# Side-chain substitutions in a nanobody against a polyketide cyclase/dehydrase

The target was a polyketide cyclase/dehydrase.

Target sequence: MKEIRTEIVIDAAVNEVWSILTDFSRHGEWNPFIRKVSGELCQGAQLQVVLGPPGKRAMRFKPIVQLVEPEKAFRWLGHLFVSGLFDGEHIFELETAGKNATRFIQREKFNGILVGIFRKSLDTDIKSGFIAMNEALKKEAEKSSRQS

Starting nanobody sequence: DVQLVESGGGLVQPGGSLRLSCAASGFTLGNWLMGWFRQAPGKEREFIGAIITSTGKTYYAVSEKGRFTISRDNSKNTLYLQMNSLRPEDTAVYYCAAQDLDGRYGANFIGFDYWGQGTLVTVSS

Backbone model:
């Protein structure tokens, strides 16, 4: 198993960050990594997710929502080929970091017999994509917080 | 210029066998992941299996267990797919794909950068 983990502190309340993160219809407007998300954020639902690091071709996945804890976390599990070859559990977590501050943690756990083959891309392209998304979420949330 | 050209497709009866070839050109022998995929009408592209050219290690989708065999001939720069006990549901366009495991160039961040144009296999009486 391989895990990629990033985090960022956002100067906005948890509920504001959650609202932006879970408004799937607007991901294409702000998110440089997860370009499109459609479907319902509820346990067991299948989503359609289009994602790719900046500068790379986006790829389509159909993950299944594994867990939803409002204003705390959600995660989905998908695969690139068939299950067991290259599986990814993408995890989004929010923790309060003060009255109007949120720690956003983005992680993904990779499992499968082909994961080791793509380790370099995971450590570079994917991690950079997470970081770019984290910074864009911060910018979007801090702009919205000032306007509310 | 990396090029992949599949051949050997055609019409075959249920229960029959067919061997597909993928002639590769434009890359240095080395550490490549090469694979076979297929796409039936109205369905998403499906992984069959892959091989690492430097070691010969193979990987197969569970659904194709025991019927399909991937091999390669490095001296001919060619990938093969042996398909046995063919069924009507195996009817699809079959694609060869390749990824340079040591290179940094490519549009895809995972998976396969290079694809052939496909060869049609029809399993029908």
């Amino acid at each position: 198993m391989k895990e990629i983990r990033t985090e960022i502190v956002i100067d906005a309340a948890v509920n504001e960050v959650w609202s932006i993160l879970t408004d799937f219809s607007r991901h294409g407007e702000w998110n440089p990594f997860i370009r499109k998300v459609s479907g319902e954020l509820c346990q067991g639902a299948q989503l359609q997710v289009v994602l790719g690091p900046p500068g790379k071709r986006a790829m389509r996945f159909k993950p299944i929502v594994q867990l939803v804890e409002p204003e705390k976390a959600f995660r989905w599990l998908g695969h690139l080929f068939v299950s067991g070859l290259f599986d990814g559990e993408h995890i989004f977590e929010l923790e309060t970091a003060g009255k109007n501050a949120t720690r956003f943690i983005q992680r993904e756990k990779f499992n499968g017999i082909l994961v080791g083959i793509f380790r370099k891309s995971l450590d570079t392209d994917i991690k950079s994509g997470f970081i770019a998304m984290n910074e864009a979420l911060k910018k979007e949330a801090e702009k919205s917080s000032r306007q509310s | 210029d990396v090029q992949l050209v599949e051949s050997g497709g055609g019409l075959v009866q249920p229960g029959g066998s067919l061997r597909l070839s993928c002639a590769a050109s434009g890359f240095t022998l080395g550490n490549w992941l090469m694979g076979w995929f297929r796409q039936a009408p109205g369905k998403e592209r499906e992984f069959i299996g892959a091989i690492i050219t430097s070691t010969g290690k193979t990987y197969y989708a569970v659904s194709e267990k025991g019927r399909f065999t991937i091999s390669r001939d490095n001296s001919k720069n060619t990938l093969y797919l042996q398909m046995n006990s063919l069924r009507p549901e195996d009817t699809a366009v079959y694609y060869c794909a390749a990824q340079d495991l040591d290179g940094r160039y490519g549009a895809n961040f995972i998976g396969f950068d290079y694809w052939g144009q496909g060869t049609l296999v029809t399993v029908s009486s």

All structures and binding effects described here were inferred by computation rather than observed in experiments.

## I110L

With I110L, predicted binding held steady against the parent sequence (the best design so far, here the starting nanobody). In the binder's CDR3, I110 lay against target M59, L80, F86 and F118, whereas leucine kept only F86 and F118. An aliphatic side chain of the same size apparently served this hydrophobic patch about equally well. The parent sequence kept I110.

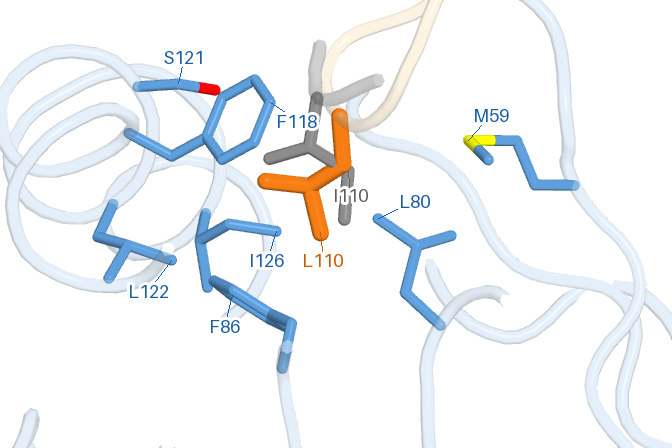
I110L is shown with the old side chain in gray, the new one in orange and target residues, including M59, L80, F86 and F118, in blue. Dashes in these pictures mark polar contacts in a single prediction; some don't hold up in repeat predictions, and the text doesn't count them.

## I110S

The predicted outcome of I110S for engagement of the target was a loss. The mutant could not be placed on the target with confidence, so its contacts were uncertain. A small, polar serine probably could not cover the nonpolar surface that isoleucine had occupied.

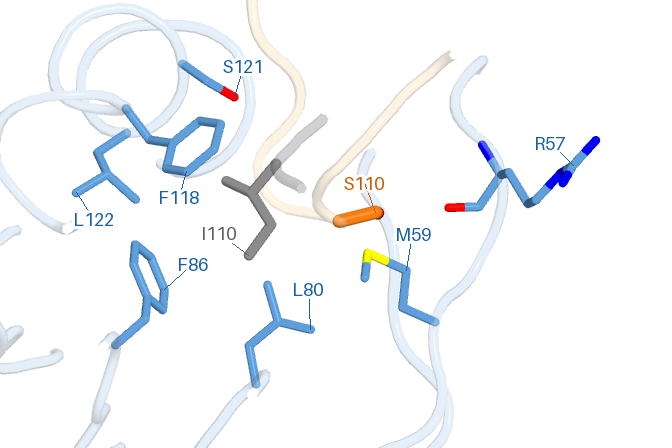
The I110S mutant is laid onto the parent's pose, near target M59, L80, F86 and F118.

## Y59F

The Y59F mutant was compared with the parent sequence, and its modelled binding was judged equivalent. Either ring at this CDR2 position rested on target I113, L114 and I117, although binder L33 lost its contact with target I117 in the mutant. The tyrosine hydroxyl therefore seemed to contribute little, and the substitution was not carried forward.

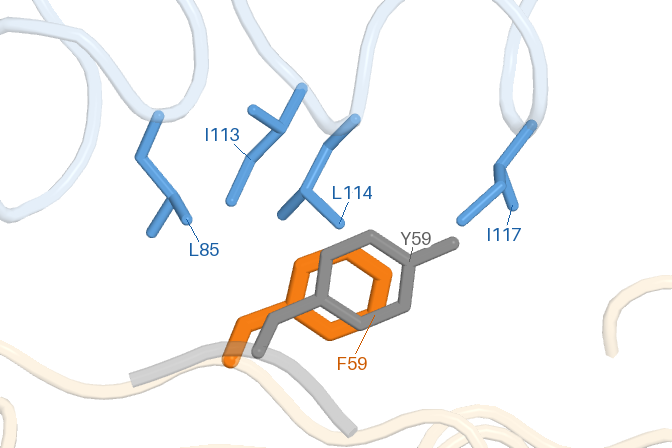
Y59F is shown beside target L85, I113, L114 and I117.

## Q99H

With Q99H in place, the binder was predicted to outbind the parent sequence. Glutamine at this CDR3 position had only grazed F118, a helical residue of the target, whereas histidine packed against it. The flat imidazole ring plausibly offered the phenyl ring a better partner than a flexible amide did. This mutant became the parent sequence.

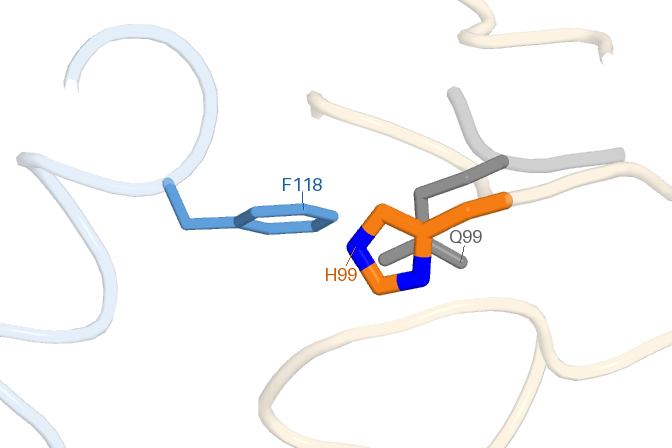
Q99H is shown with target F118.

## G111A

On introducing G111A, computed binding deteriorated sharply. In CDR3, G111 had lightly brushed target L80, F81 and F118, while alanine met target M59 instead. Even a methyl group may have been too large for this close approach, or the loop may have needed a backbone conformation that favors glycine. G111 was retained.

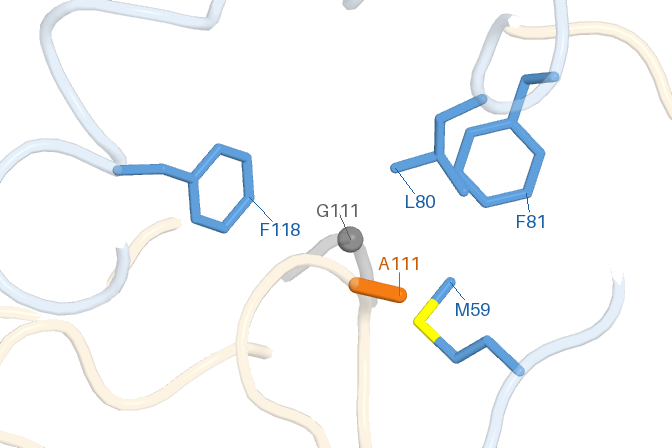
G111A is shown among target M59, L80, F81 and F118.

## L101W

The expected effect of L101W on binding was a large loss. L101 in CDR3 had leaned on target I117, but no reliable placement emerged for the tryptophan mutant. The bulky indole may not have fitted where several binder side chains converged on I117, though there were no dependable new contacts to support that inference.

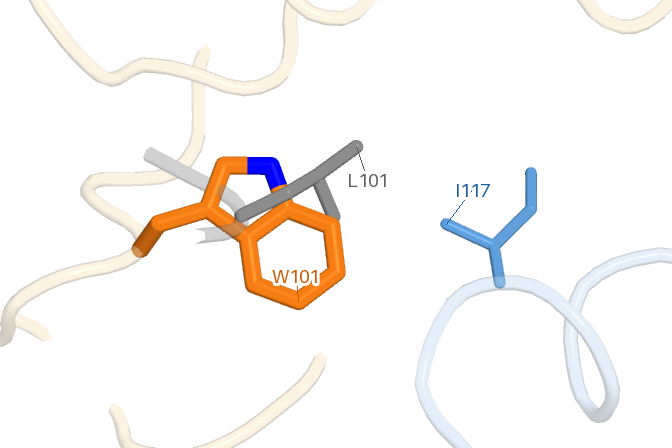
L101W is shown next to target I117.

## I110T

Set against the parent sequence, the I110T mutant was predicted to bind far worse. Its pose was uncertain, leaving nothing firm to compare with isoleucine's packing on target M59, L80, F86 and F118. Threonine shares isoleucine's beta branching but is smaller and carries a hydroxyl. Together with the serine mutant, it suggested that nonpolar bulk mattered more here than branching.

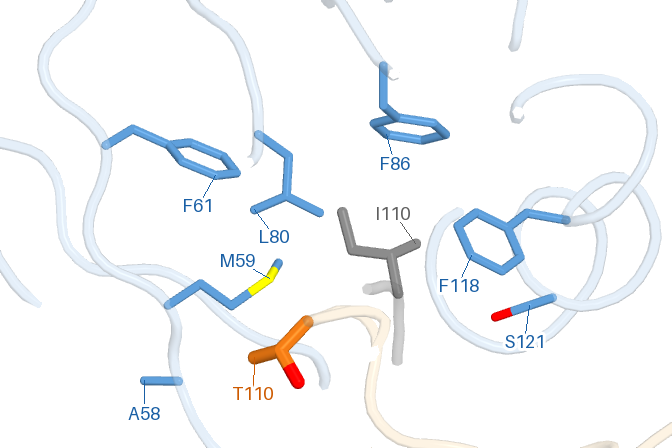
I110T is shown with target residues including M59, F61, L80, F86 and F118.

## F109K

Carrying F109K, the binder was expected to underperform the parent sequence. F109 in CDR3 had nestled among target L51, G52, P53, K56, M59 and I126, with a backbone hydrogen bond to S121. Lysine made only glancing contact with target R57, F118 and S121.

The changes spread to other residues. Binder I110 gained target L122 and I126, but binder L101 lost target I117, and binder A107 lost both its packing and its backbone hydrogen bond with target R57. The phenyl ring probably anchored the loop in a way that a flexible, charged chain could not, and it stayed in the parent sequence.

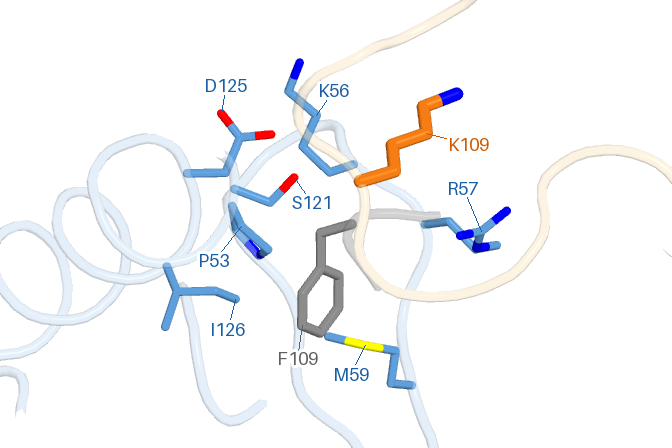
F109K is shown with target residues including P53, K56, R57, M59, S121 and I126.

## I110F

With I110F, modelled binding fell below that of the parent sequence. Phenylalanine kept all of isoleucine's partners and also reached target L122 and I126, while the neighboring binder residue F109 lost target K56. The larger ring may have crowded the site and disturbed its neighbor. Touching more of the target did not make a better design, and I110 was kept.

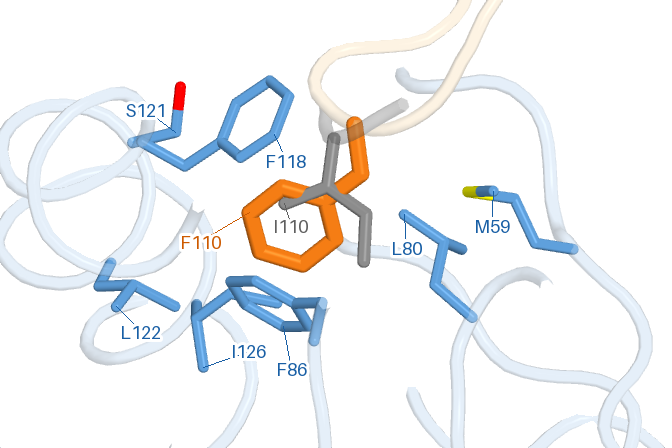
I110F is shown among target residues including M59, L80, F86, F118, L122 and I126.

## N108Y

The computed consequence of N108Y was a large loss of binding. N108 in CDR3 had formed a hydrogen bond to target R57. Tyrosine found no consistent contact, and the binder shifted on the target. The short amide seemed to supply a polar interaction at a distance that the much longer phenol could not reproduce.

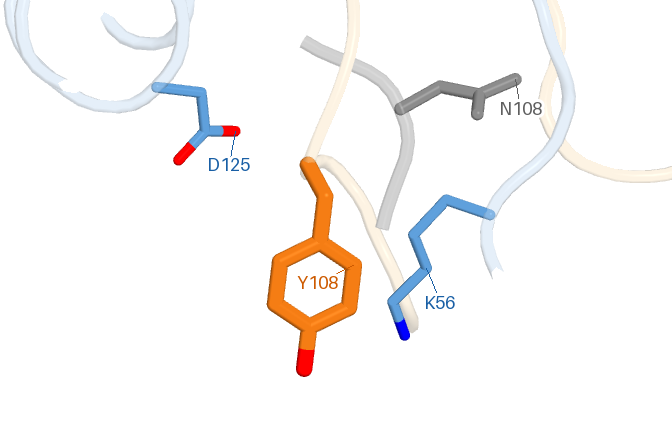
N108Y is shown near target K56 and D125, with the parent binder laid onto the mutant's pose.

## A107K

When the A107K mutant was assessed against the parent sequence, its predicted binding was judged better. Both alanine and lysine at this CDR3 position packed against target R57 and shared a backbone-to-backbone hydrogen bond with it. The unchanged contacts did not explain the gain, nor would charge alone have suggested placing lysine beside arginine. A107K joined Q99H in the parent sequence.

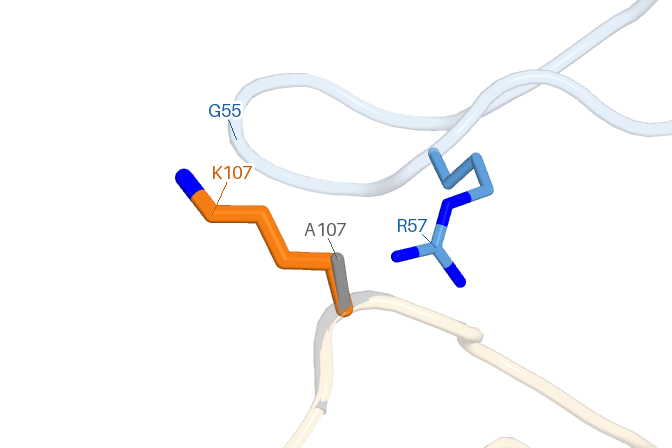
A107K is shown beside target G55 and R57.

## G111E

With G111E in place, the binder was predicted to fall far short of the parent sequence. Like alanine, glutamate exchanged glycine's faint contacts with target L80, F81 and F118 for packing on M59. Binder F109 also lost target L51. Since a small nonpolar side chain and a larger charged one both fared badly, the likely problem was having any side chain here.

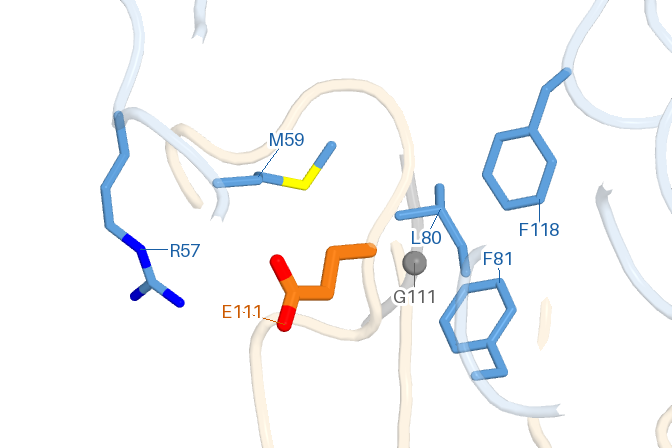
G111E is shown among target R57, M59, L80, F81 and F118.

## I110R

After the I110R substitution, expected binding deteriorated steeply. In the current parent sequence, I110 contacted target M59, F61, L80, F86 and F118. Arginine instead lay against target R60, bringing two positive charges close together. Binder L33 lost target F118, and binder K107 and N108 lost their hydrogen bonds to target R57. The hydrophobic patch presumably could not accommodate a charge, and the substitution was discarded.

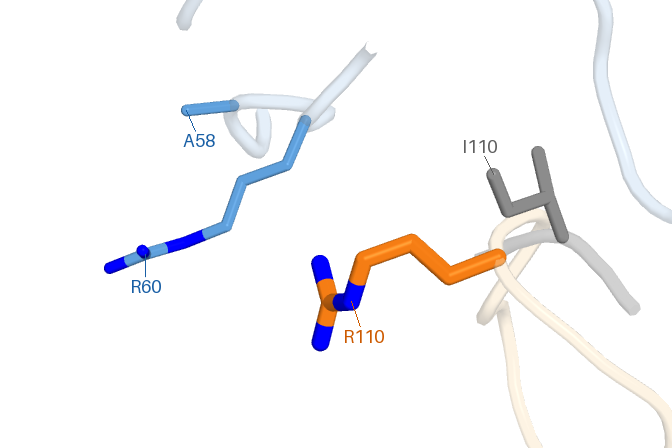
I110R is shown near target A58 and R60, with the parent binder laid onto the mutant's pose.

## I52R

The predicted outcome of I52R for engagement of the target was an improvement. In this parent sequence, I52 in CDR2 only skimmed target I117. Arginine packed against it, and binder F109 gained a contact with target D125. Arginine's long aliphatic stem may have supplied the reach while its charged tip remained solvated. I52R was carried forward with Q99H and A107K.

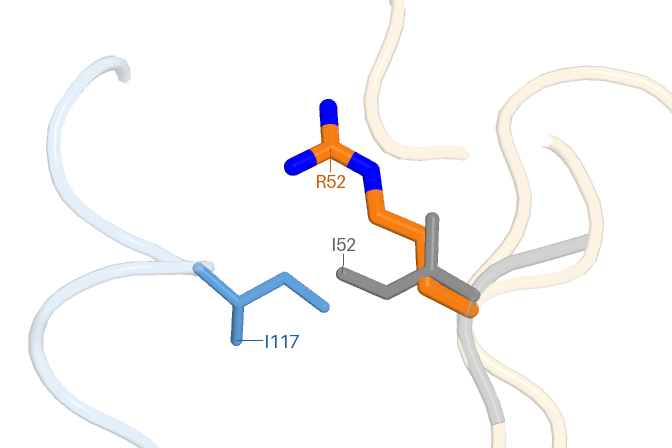
I52R is shown next to target I117.

## F112I

The F112I mutant was weighed against the parent sequence, and its computed binding was worse. Both side chains at this CDR3 position contacted target F81. Binder N108 gained packing on target M59, but binder D113 lost its salt bridge to target R57. Phenylalanine may have matched the aromatic target residue better while also helping to position the adjacent aspartate, and it was retained.

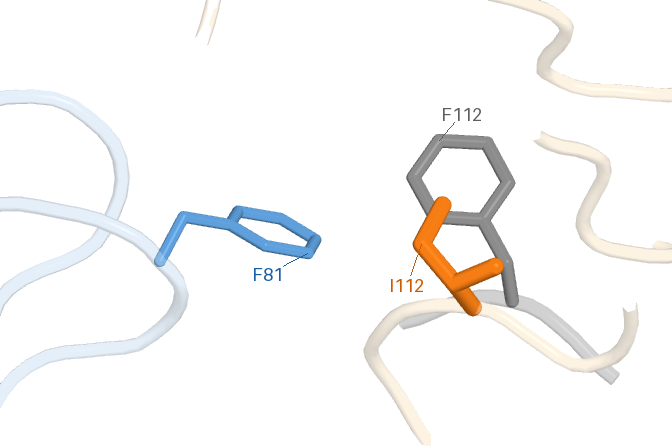
F112I is shown with target F81.

## I52R+Q99H+A107K

The best design of the series carried I52R+Q99H+A107K. It was predicted to bind far better than the starting nanobody, and its interface was modelled with confidence.

Final sequence: DVQLVESGGGLVQPGGSLRLSCAASGFTLGNWLMGWFRQAPGKEREFIGAIRTSTGKTYYAVSEKGRFTISRDNSKNTLYLQMNSLRPEDTAVYYCAAHDLDGRYGKNFIGFDYWGQGTLVTVSS

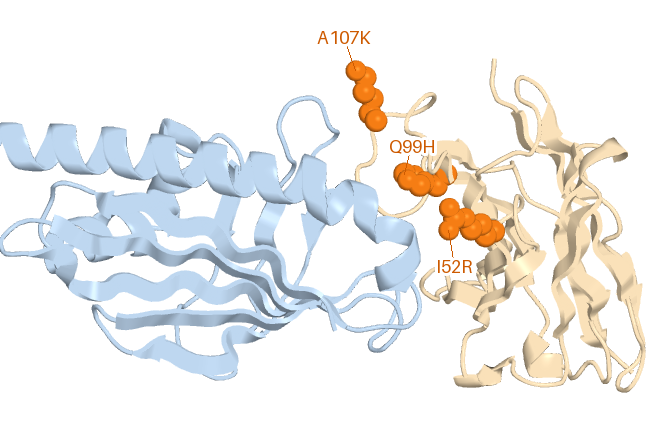
The whole final complex is shown with the target in pale blue, the binder in pale orange and the side chains of I52R+Q99H+A107K as orange spheres.

The predictions favored a binder built around a hydrophobic stretch of CDR3. Position 109 suited phenylalanine, which spanned strand, loop and helix residues of the target, including L51, P53, M59 and I126. Position 110 suited a medium-sized aliphatic residue, isoleucine or leucine, against target F86 and F118. Glycine was preferred at 111, and phenylalanine at 112 against target F81. The binder's framework extended this nonpolar surface, with F37 on target F81 and F47 on target L85.

Around this core, the predictions favored side chains that reached the target's helical surface: histidine at 99 for target F118, and arginine at 52, leucine at 101 and either tyrosine or phenylalanine at 59 for target I117. Binder L33 touched both of these target residues. The polar contacts centered on target R57, which engaged the binder through the backbone of K107, a hydrogen bond with N108 and a salt bridge with D113.

The substitutions to avoid, according to the predictions, were polar, charged or aromatic residues at binder position 110, added side chains at 111, bulky rings at 101 or 108, and removal of the phenyl ring at 109 or 112.